Sequence changes in a 63-residue minibinder against the VRR-NUC domain-containing protein of Marinobacter sp.

The site considered here poses a mixed chemical problem. Two helical stretches of the target expose a greasy strip (P61, M62, V64, W66, A68, L95 and V102) interrupted by positive charges at K69 and K99. Beside them lies a loop, Q56 to R60, with backbone groups open to hydrogen bonding. A binder must therefore cover hydrophobic surface without stranding the lysines or the loop's polar groups. The target was the VRR-NUC domain-containing protein from Marinobacter sp., possibly one domain of it. All structures and binding effects described below were computed; none was measured.

Target sequence: MAKEKGLWLLLRENLEGIHLQRIETGMTGSGVPDVNGCGWGKEFWIELKEIHSGNQLTLRPMQVSWLAKRAMHGGQVFVLARKNDELKLFHIDSLSGIKELVSEGFKHKALVTLTKPYEWERLTGALLS

The starting binder had four helices. In its modelled complex, Y16, F17 and F20 of helix 1 lay against the target's P61, and F20 also reached the loop. Q35 of helix 2 hydrogen-bonded to the backbone of the target's L59. On helix 3, S40 and D44 met the target's K99, while I47 and M48 covered hydrophobic ground. On helix 4, D52 paired with the target's K69, and K56 and D59 lay near its M62.

Starting binder sequence: MNEKEREIYRELLKIYFKIFRYLEKDDEELLAKFQKSPISFMFDEIIMFFSDDELKEIDKEVE

Predicted structure:
Amino acid sequence: MAKEKGLWLLLRENLEGIHLQRIETGMTGSGVPDVNGCGWGKEFWIELKEIHSGNQLTLRPMQVSWLAKRAMHGGQVFVLARKNDELKLFHIDSLSGIKELVSEGFKHKALVTLTKPYEWERLTGALLS
Amino acid sequence: MNEKEREIYRELLKIYFKIFRYLEKDDEELLAKFQKSPISFMFDEIIMFFSDDELKEIDKEVE
């Protein structure tokens, strides 16, 4: 349900110059990521994850499928994870990349790591790269 | 992949979705271990043979 609502609101309030839309697909789950965004002619998708303890990052099977398939077709897909106010953006380029991310969890090498005060332009720049 | 193989893979995906749902509810630590295992990698490779609509149907069958 809305475990990642706080992270969505943080993005909505702070990412400037980008059109963002939260995606809610219902209980059956379609694997579609939580956020679709577009800026400067570039479109991207973000799966949001809140990590409460440890470093475990869980993706449901349909989320894995959706992310891997979109990446196979050249789509820009990401996982944005938050743990203890640290934000990490992970770029998804393949099924094997997803499995590495899940295996290492929050310790996985991130494209961008942010701590407070958040430099949002670094996040926007990575999403639109 | 022929129709027989596809039917077998479909049944394997039902098992995958059941395992994930049970562990997601009740044992987050074991779920993390399962996700790192070779078996979950195998299931995720199988899942790539199915369309998003087919996967939604399979998921509904195990609800």

Each candidate below was built on the incumbent, the best design up to that point, and replaced it only if the prediction favored the change.

1. The first candidate combined L55F, on helix 4, with E63Q, at the chain's end. The pair was far less likely to bind, by the model, and the incumbent stayed. L55 had made only faint contact with the target's M62, S65 and K69; F55 sat firmly on M62 and S65. Residue 63 touched nothing steadily in either form. More contact thus accompanied a much poorer prediction, possibly because the larger ring fitted badly, though the pair does not show which mutation was responsible.

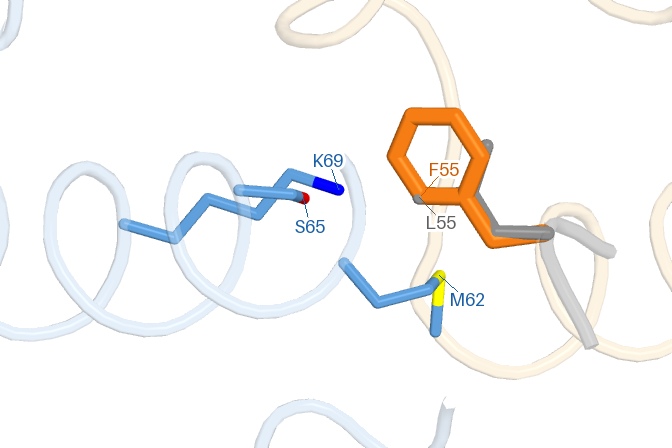
Close-up of L55F, with the old side chain in gray, the new one in orange and the target's M62, S65 and K69 in blue. Throughout, dashed lines are the polar contacts of just the one model drawn; a bond that most other predictions lack is treated as absent in the text.

2. E28Q removed a negative charge from helix 2. It was predicted to be harmless, neither better nor worse to any real extent, and was not carried forward. Neither E28 nor Q28 held a steady contact with the target, which probably explains why the charge mattered so little. The only change elsewhere was that the binder's D44 no longer packed against the target's K99.

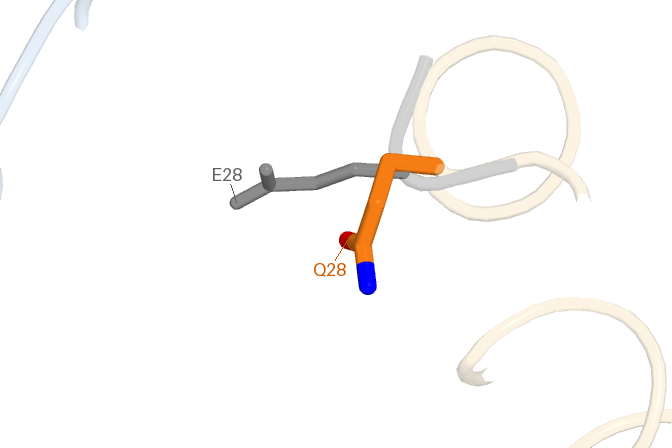
Close-up of E28Q; no target residue is close enough to be drawn.

3. D52H and L55Y were introduced together on helix 4. The calculation strongly disfavored them, and the incumbent was kept. D52 had formed a salt bridge with the target's K69; H52 instead contacted S30 and hydrogen-bonded to its backbone. Y55 packed on the target's M62 and S65 and hydrogen-bonded to S65, where L55 had made only light contact. The lost charge pair and the bulkier residue 55 are both plausible causes, but the two mutations cannot be separated here.

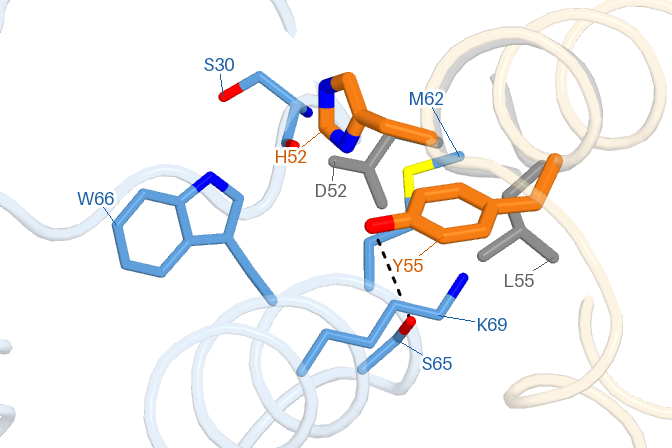
Close-up of D52H and L55Y with the target's S30, M62, S65, W66 and K69.

4. E63D shortened the acidic side chain at the end of the binder. By the model, binding was about as likely as before, so the incumbent was unchanged. Neither residue touched the target steadily, in keeping with the neutral result. Small shifts appeared on helix 3, where F41 gained contact with the target's L95 and S96 while D44 lost its packing on K99.

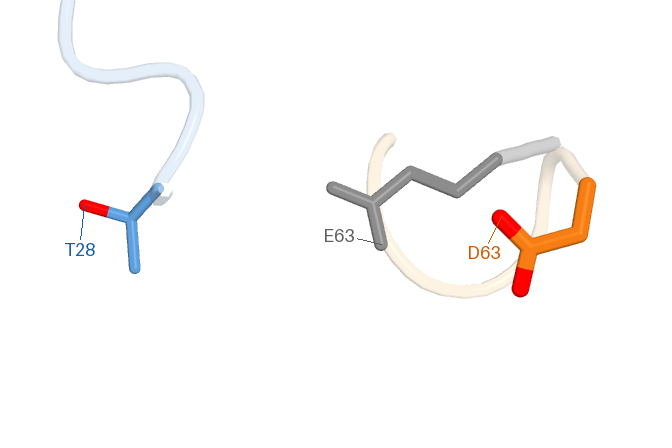
Close-up of E63D with the target's T28.

5. I47F placed an aromatic ring in the middle of helix 3. The mutation was predicted to be very harmful and was dropped. I47 packed on the target's P61 and S65, and F47 packed on the same two residues, so the list of contacts at this position does not reveal the problem. A reasonable inference is that the ring was too bulky for the space. Nearby, M48 gained contact with the target's M72, and D44 lost its packing on K99.

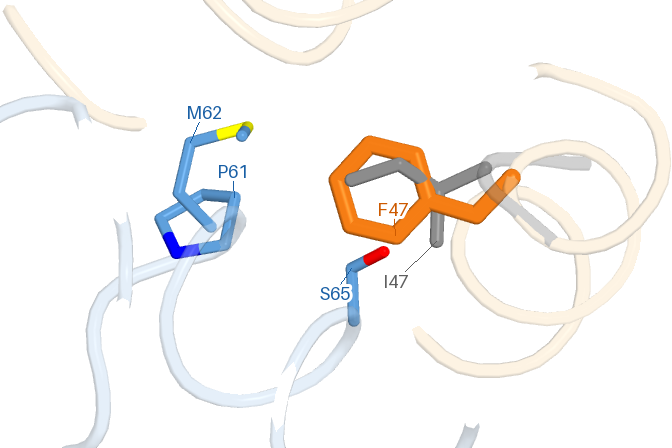
Close-up of I47F with the target's P61, M62 and S65.

6. This candidate carried Q35F on helix 2 and K56I on helix 4. It was less likely to bind, by the model, and the incumbent remained. The side chain of Q35 had hydrogen-bonded to the backbone of the target's L59, and the residue had packed on T58 and V102. F35 kept V102 and gained a hydrogen bond from its own backbone to K99, but its side chain could not replace the lost polar link. I56 kept contact with the target's S30 and lost M62. The salt bridge from the binder's E24 to the target's R60 also disappeared. Which mutation did the damage is unresolved.

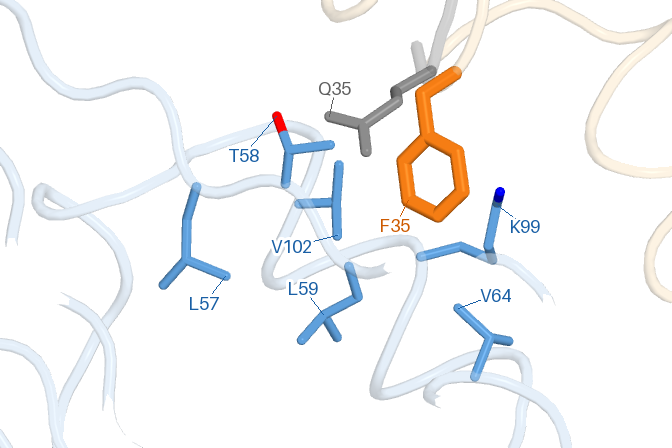
Close-up of Q35F with the target's L57, T58, L59, V64, K99 and V102.

7. D52Y and D59W replaced two acids on helix 4 with large aromatics. Together they were heavily disfavored by the calculation, and neither was kept. Y52 gave up the salt bridge with the target's K69 for packing on S30, M62 and W66 and a hydrogen bond to the backbone of S30. W59 added G29 and P61 to the existing contact with M62, plus a hydrogen bond to the backbone of T28. Elsewhere, F20 lost the target's T58 and S40 lost its hydrogen bond to K99. Extra aromatic contact did not rescue the prediction, and the shared blame cannot be divided.

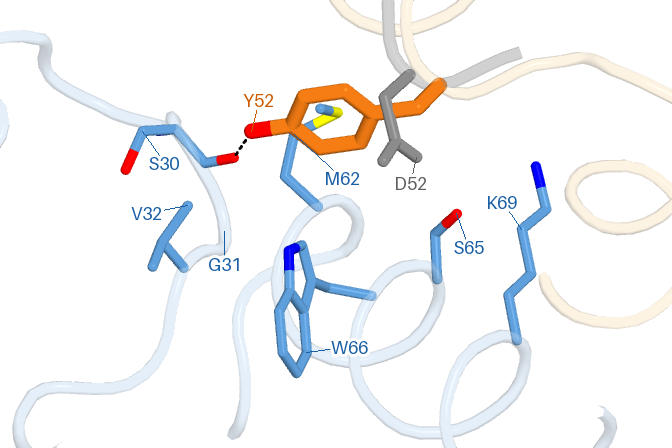
Close-up of D52Y with the target's S30, G31, V32, M62, S65, W66 and K69.

8. M48Y exchanged a flexible side chain on helix 3 for a larger aromatic one. The model rated it far less likely to bind, and the incumbent stood. M48 had packed on the target's A68 and K69; Y48 held both and added M72 and L95. Since contact increased, missing coverage is not the explanation. The stiffer, bulkier ring may have fitted this surface poorly. The binder's E45 also came to rest on the target's L95, while D44 lost its packing on K99.

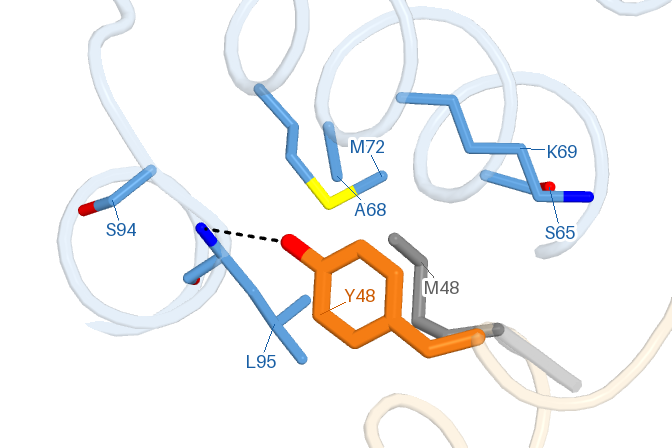
Close-up of M48Y with the target's S65, A68, K69, M72, S94 and L95.

9. S40Q lengthened a small polar side chain at the start of helix 3. It was predicted to be harmful, and the incumbent was retained. S40 had hydrogen-bonded to the target's K99, whereas Q40 had no steady contact with the target. The binder's D44 lost both its packing on K99 and its salt bridge to it. The likeliest reason is that this lysine was left without its earlier polar partners.

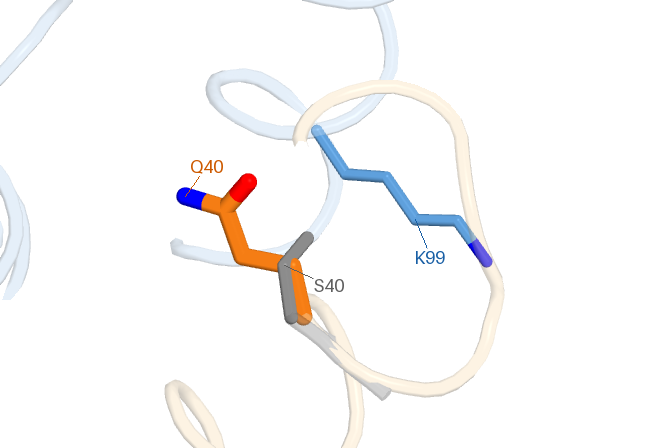
Close-up of S40Q with the target's K99.

10. Y16F removed a hydroxyl group from helix 1. The calculation disfavored it, and Y16 was restored. Both side chains packed on the target's P61. Around them, F20 lost T58, S40 lost its hydrogen bond to K99 and D44 lost its packing on K99, while E45 gained a salt bridge with that lysine and F41 a backbone hydrogen bond to it. These mixed changes do not clearly account for the result.

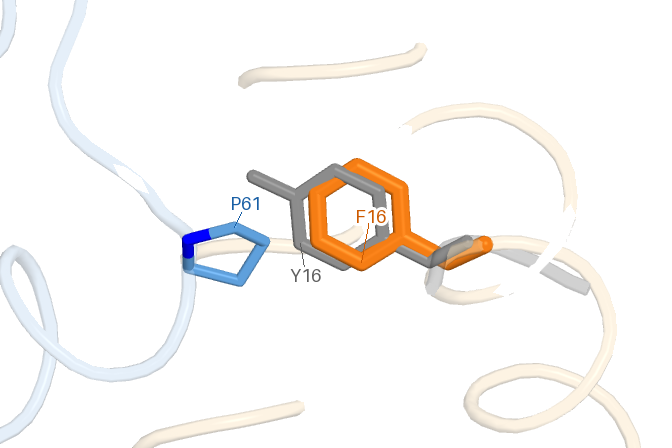
Close-up of Y16F with the target's P61.

11. E45D shortened an acidic side chain on helix 3 while preserving its charge. The design became more likely to bind, by the model, and E45D was carried forward in a new incumbent. E45 had only brushed the target's L95; D45 formed a salt bridge with K99. D52 also gained a hydrogen bond to the target's S65. There were losses too: F20 no longer touched T58, S40 no longer hydrogen-bonded to K99, and D44 no longer packed on K99. The new charge pair is the most plausible source of the gain.

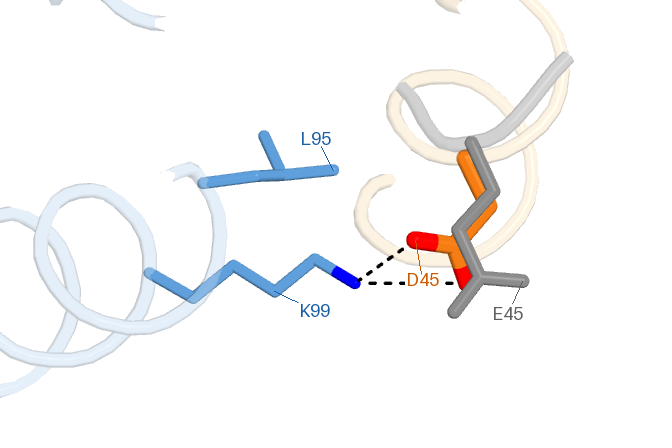
Close-up of E45D with the target's L95 and K99.

12. D44M, next to the new aspartate, swapped an acid for a long hydrophobic side chain. It was predicted to be helpful and joined E45D in the incumbent. D44 had by then packed only on the target's V64; M44 covered V64, L95 and the K99 side chain. L31 gained contact with the target's T58, while E24 lost its salt bridge with R60. The probable benefit was greater hydrophobic coverage, with D45 still available to balance the charge of K99.

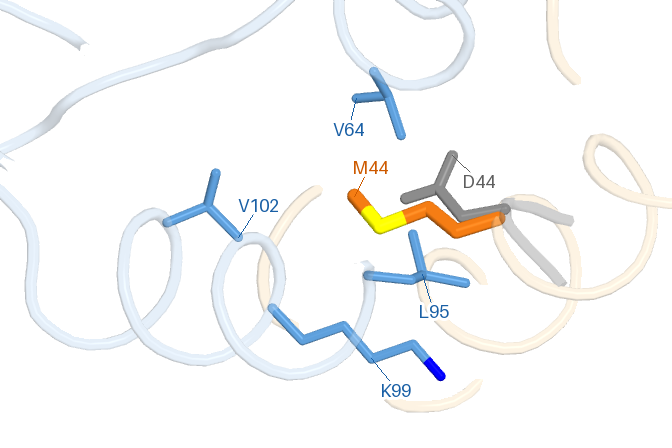
Close-up of D44M with the target's V64, L95, K99 and V102.

13. E24Q neutralized an acid on helix 1. The prediction was essentially level, and E24 was kept. In this incumbent E24 only grazed the target's R60, and Q24 did the same. With so little contact to lose, the missing charge would be expected to matter little.

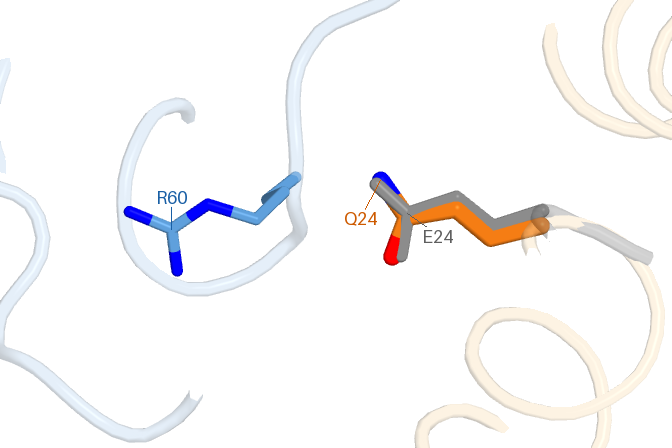
Close-up of E24Q with the target's R60.

14. D52W tested a large aromatic alone at the start of helix 4. It was predicted to be harmless but brought no gain, so D52 stayed. D52 had a salt bridge with the target's K69 and a hydrogen bond to S65; W52 traded them for packing on G31, M62 and W66. F17 gained M62, Q35 gained a hydrogen bond to the backbone of L57, and K56 lost S30. The new hydrophobic contact may have offset the lost polar contact.

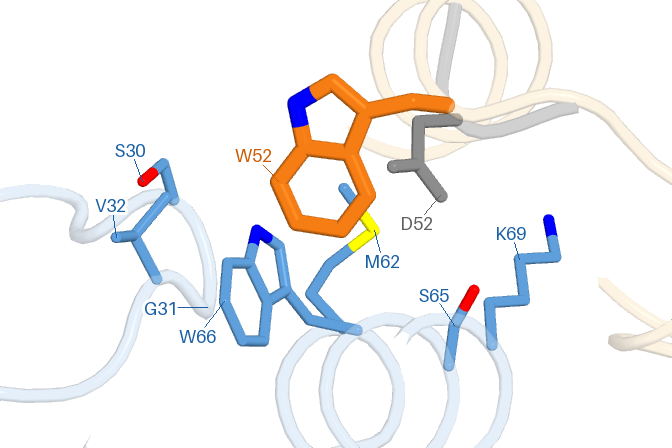
Close-up of D52W with the target's S30, G31, V32, M62, S65, W66 and K69.

15. M42A trimmed a side chain on helix 3. The calculation neither favored nor disfavored it appreciably, and M42 was retained. Neither version touched the target steadily, which fits the flat result. F41 gained contact with the target's V102, and K56 lost S30.

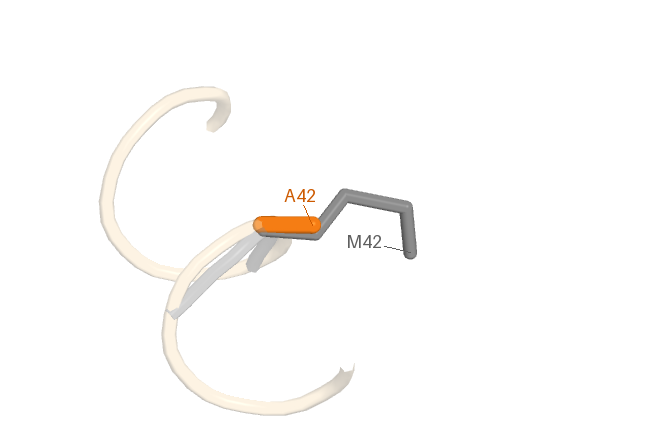
Close-up of M42A; no target residue is close enough to be drawn.

16. E28K reversed the charge at a position on helix 2. By the model, binding was about equally likely, and E28 remained. E28 had come faintly near the target's K3, and K28 made no steady contact. So weak an interaction was probably worth little in the prediction.

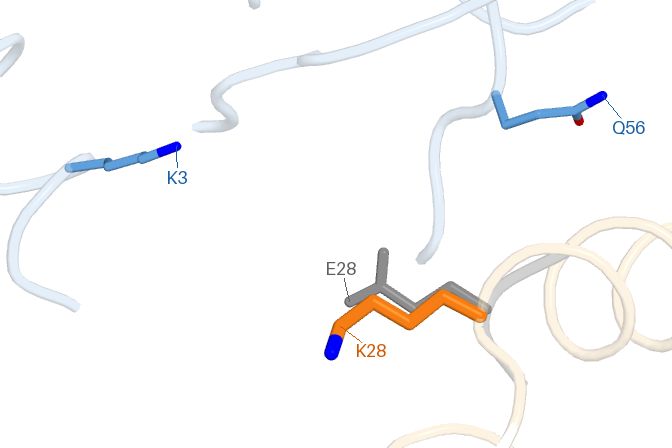
Close-up of E28K with the target's K3 and Q56.

17. K36Y put an aromatic residue at the end of helix 2. It was less likely to bind, by the model, and was discarded. K36 packed on the target's S103; Y36 kept that contact and added V102, which F41 also gained. The contacts only improved, so they leave the poorer prediction unexplained.

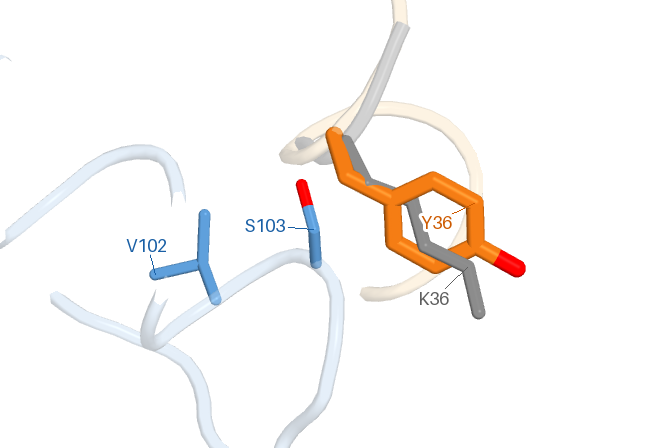
Close-up of K36Y with the target's V102 and S103.

18. A32G, on helix 2, and I47M, on helix 3, were made together. The pair was favored by the calculation, and both mutations entered the incumbent. A32 had packed on the target's Q56, which G32 barely met. M47 kept P61 and S65 and added V64. E28 gained a backbone hydrogen bond to Q56, Q35 a hydrogen bond to the backbone of L57, and F20 regained T58, while D52 lost its hydrogen bond to S65. The flexible methionine may have helped by covering more surface, but the contributions of the two mutations were not isolated.

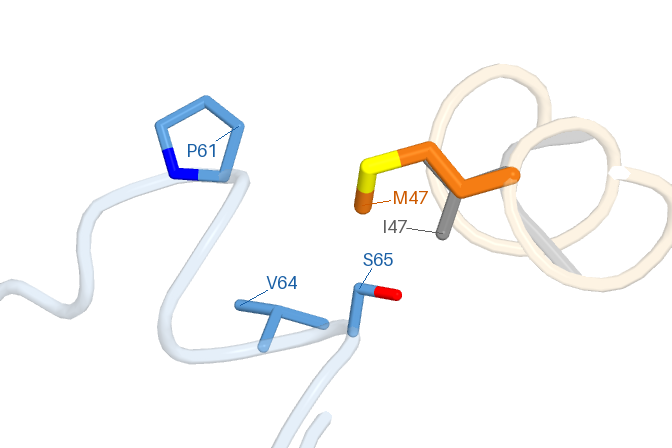
Close-up of I47M with the target's P61, V64 and S65.

19. Y16L replaced the helix 1 tyrosine with a smaller aliphatic residue. It was predicted to be harmless, with no real advantage, and Y16 was kept. Y16 had packed on the target's P61, and L16 had no steady contact. F43 took up contact with P61, and D52 gained M62 and S65, while F20 lost T58 and L59 and M47 lost S65. These gains and losses may have roughly cancelled.

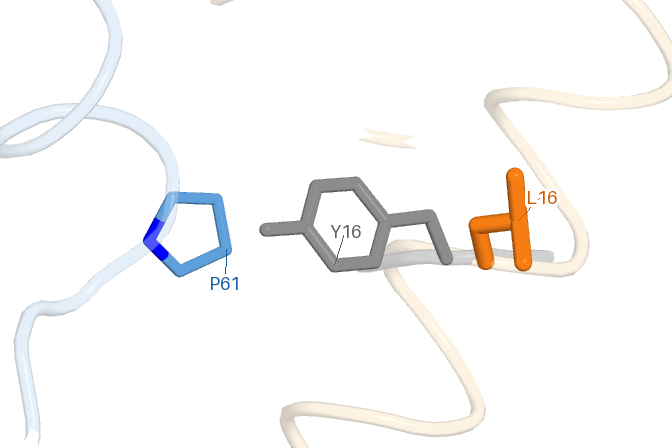
Close-up of Y16L with the target's P61.

The best design overall was therefore the starting binder with A32G, D44M, E45D and I47M. It was predicted to be far more likely to bind than the starting design, with a confidently modelled interface.

Final binder sequence: MNEKEREIYRELLKIYFKIFRYLEKDDEELLGKFQKSPISFMFMDIMMFFSDDELKEIDKEVE

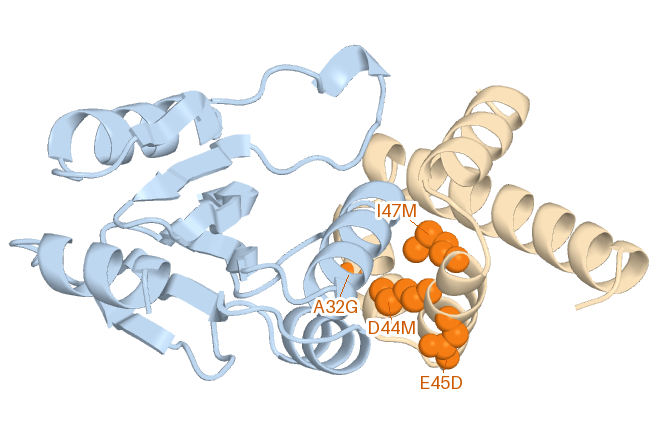
The whole final complex, with the target in pale blue, the binder in pale orange and the side chains that differ from the start as orange spheres.

Taken together, the predictions favor a binder that gives this target hydrophobic cover and well-placed negative charge side by side. Helix 3 carries the center of the interface. Position 45 suited a short acid that pairs with the target's K99, and position 44 a long, flexible hydrophobic residue over V64, L95 and the same lysine. Positions 47 and 48 also appear to want flexible aliphatic side chains: phenylalanine at 47 and tyrosine at 48 were both strongly disfavored, although methionine at 47 was tested only alongside A32G. At position 40 a small serine was preferred to glutamine.

Around this center, the evidence is less sharp. Glutamine at 35 can hydrogen-bond to the loop's backbone, and its replacement by phenylalanine was disfavored, but only in company with K56I. Leucine at 55 looks safer than an aromatic, since both candidates with a ring there fared very badly, each with a second mutation. Aspartate at 52 can pair with K69, yet tryptophan alone did no predicted harm, so that salt bridge seems replaceable. At 36, lysine was preferred to tyrosine. At 16, tyrosine was preferred to phenylalanine but was level with leucine, which gives no simple rule.

Changes at 24, 28, 42 and 63 that were tested alone made little predicted difference, in keeping with their faint or absent side-chain contacts. The main thing to avoid is adding aromatic bulk merely to gain contact: several such mutations touched more of the target and were still predicted to bind less well.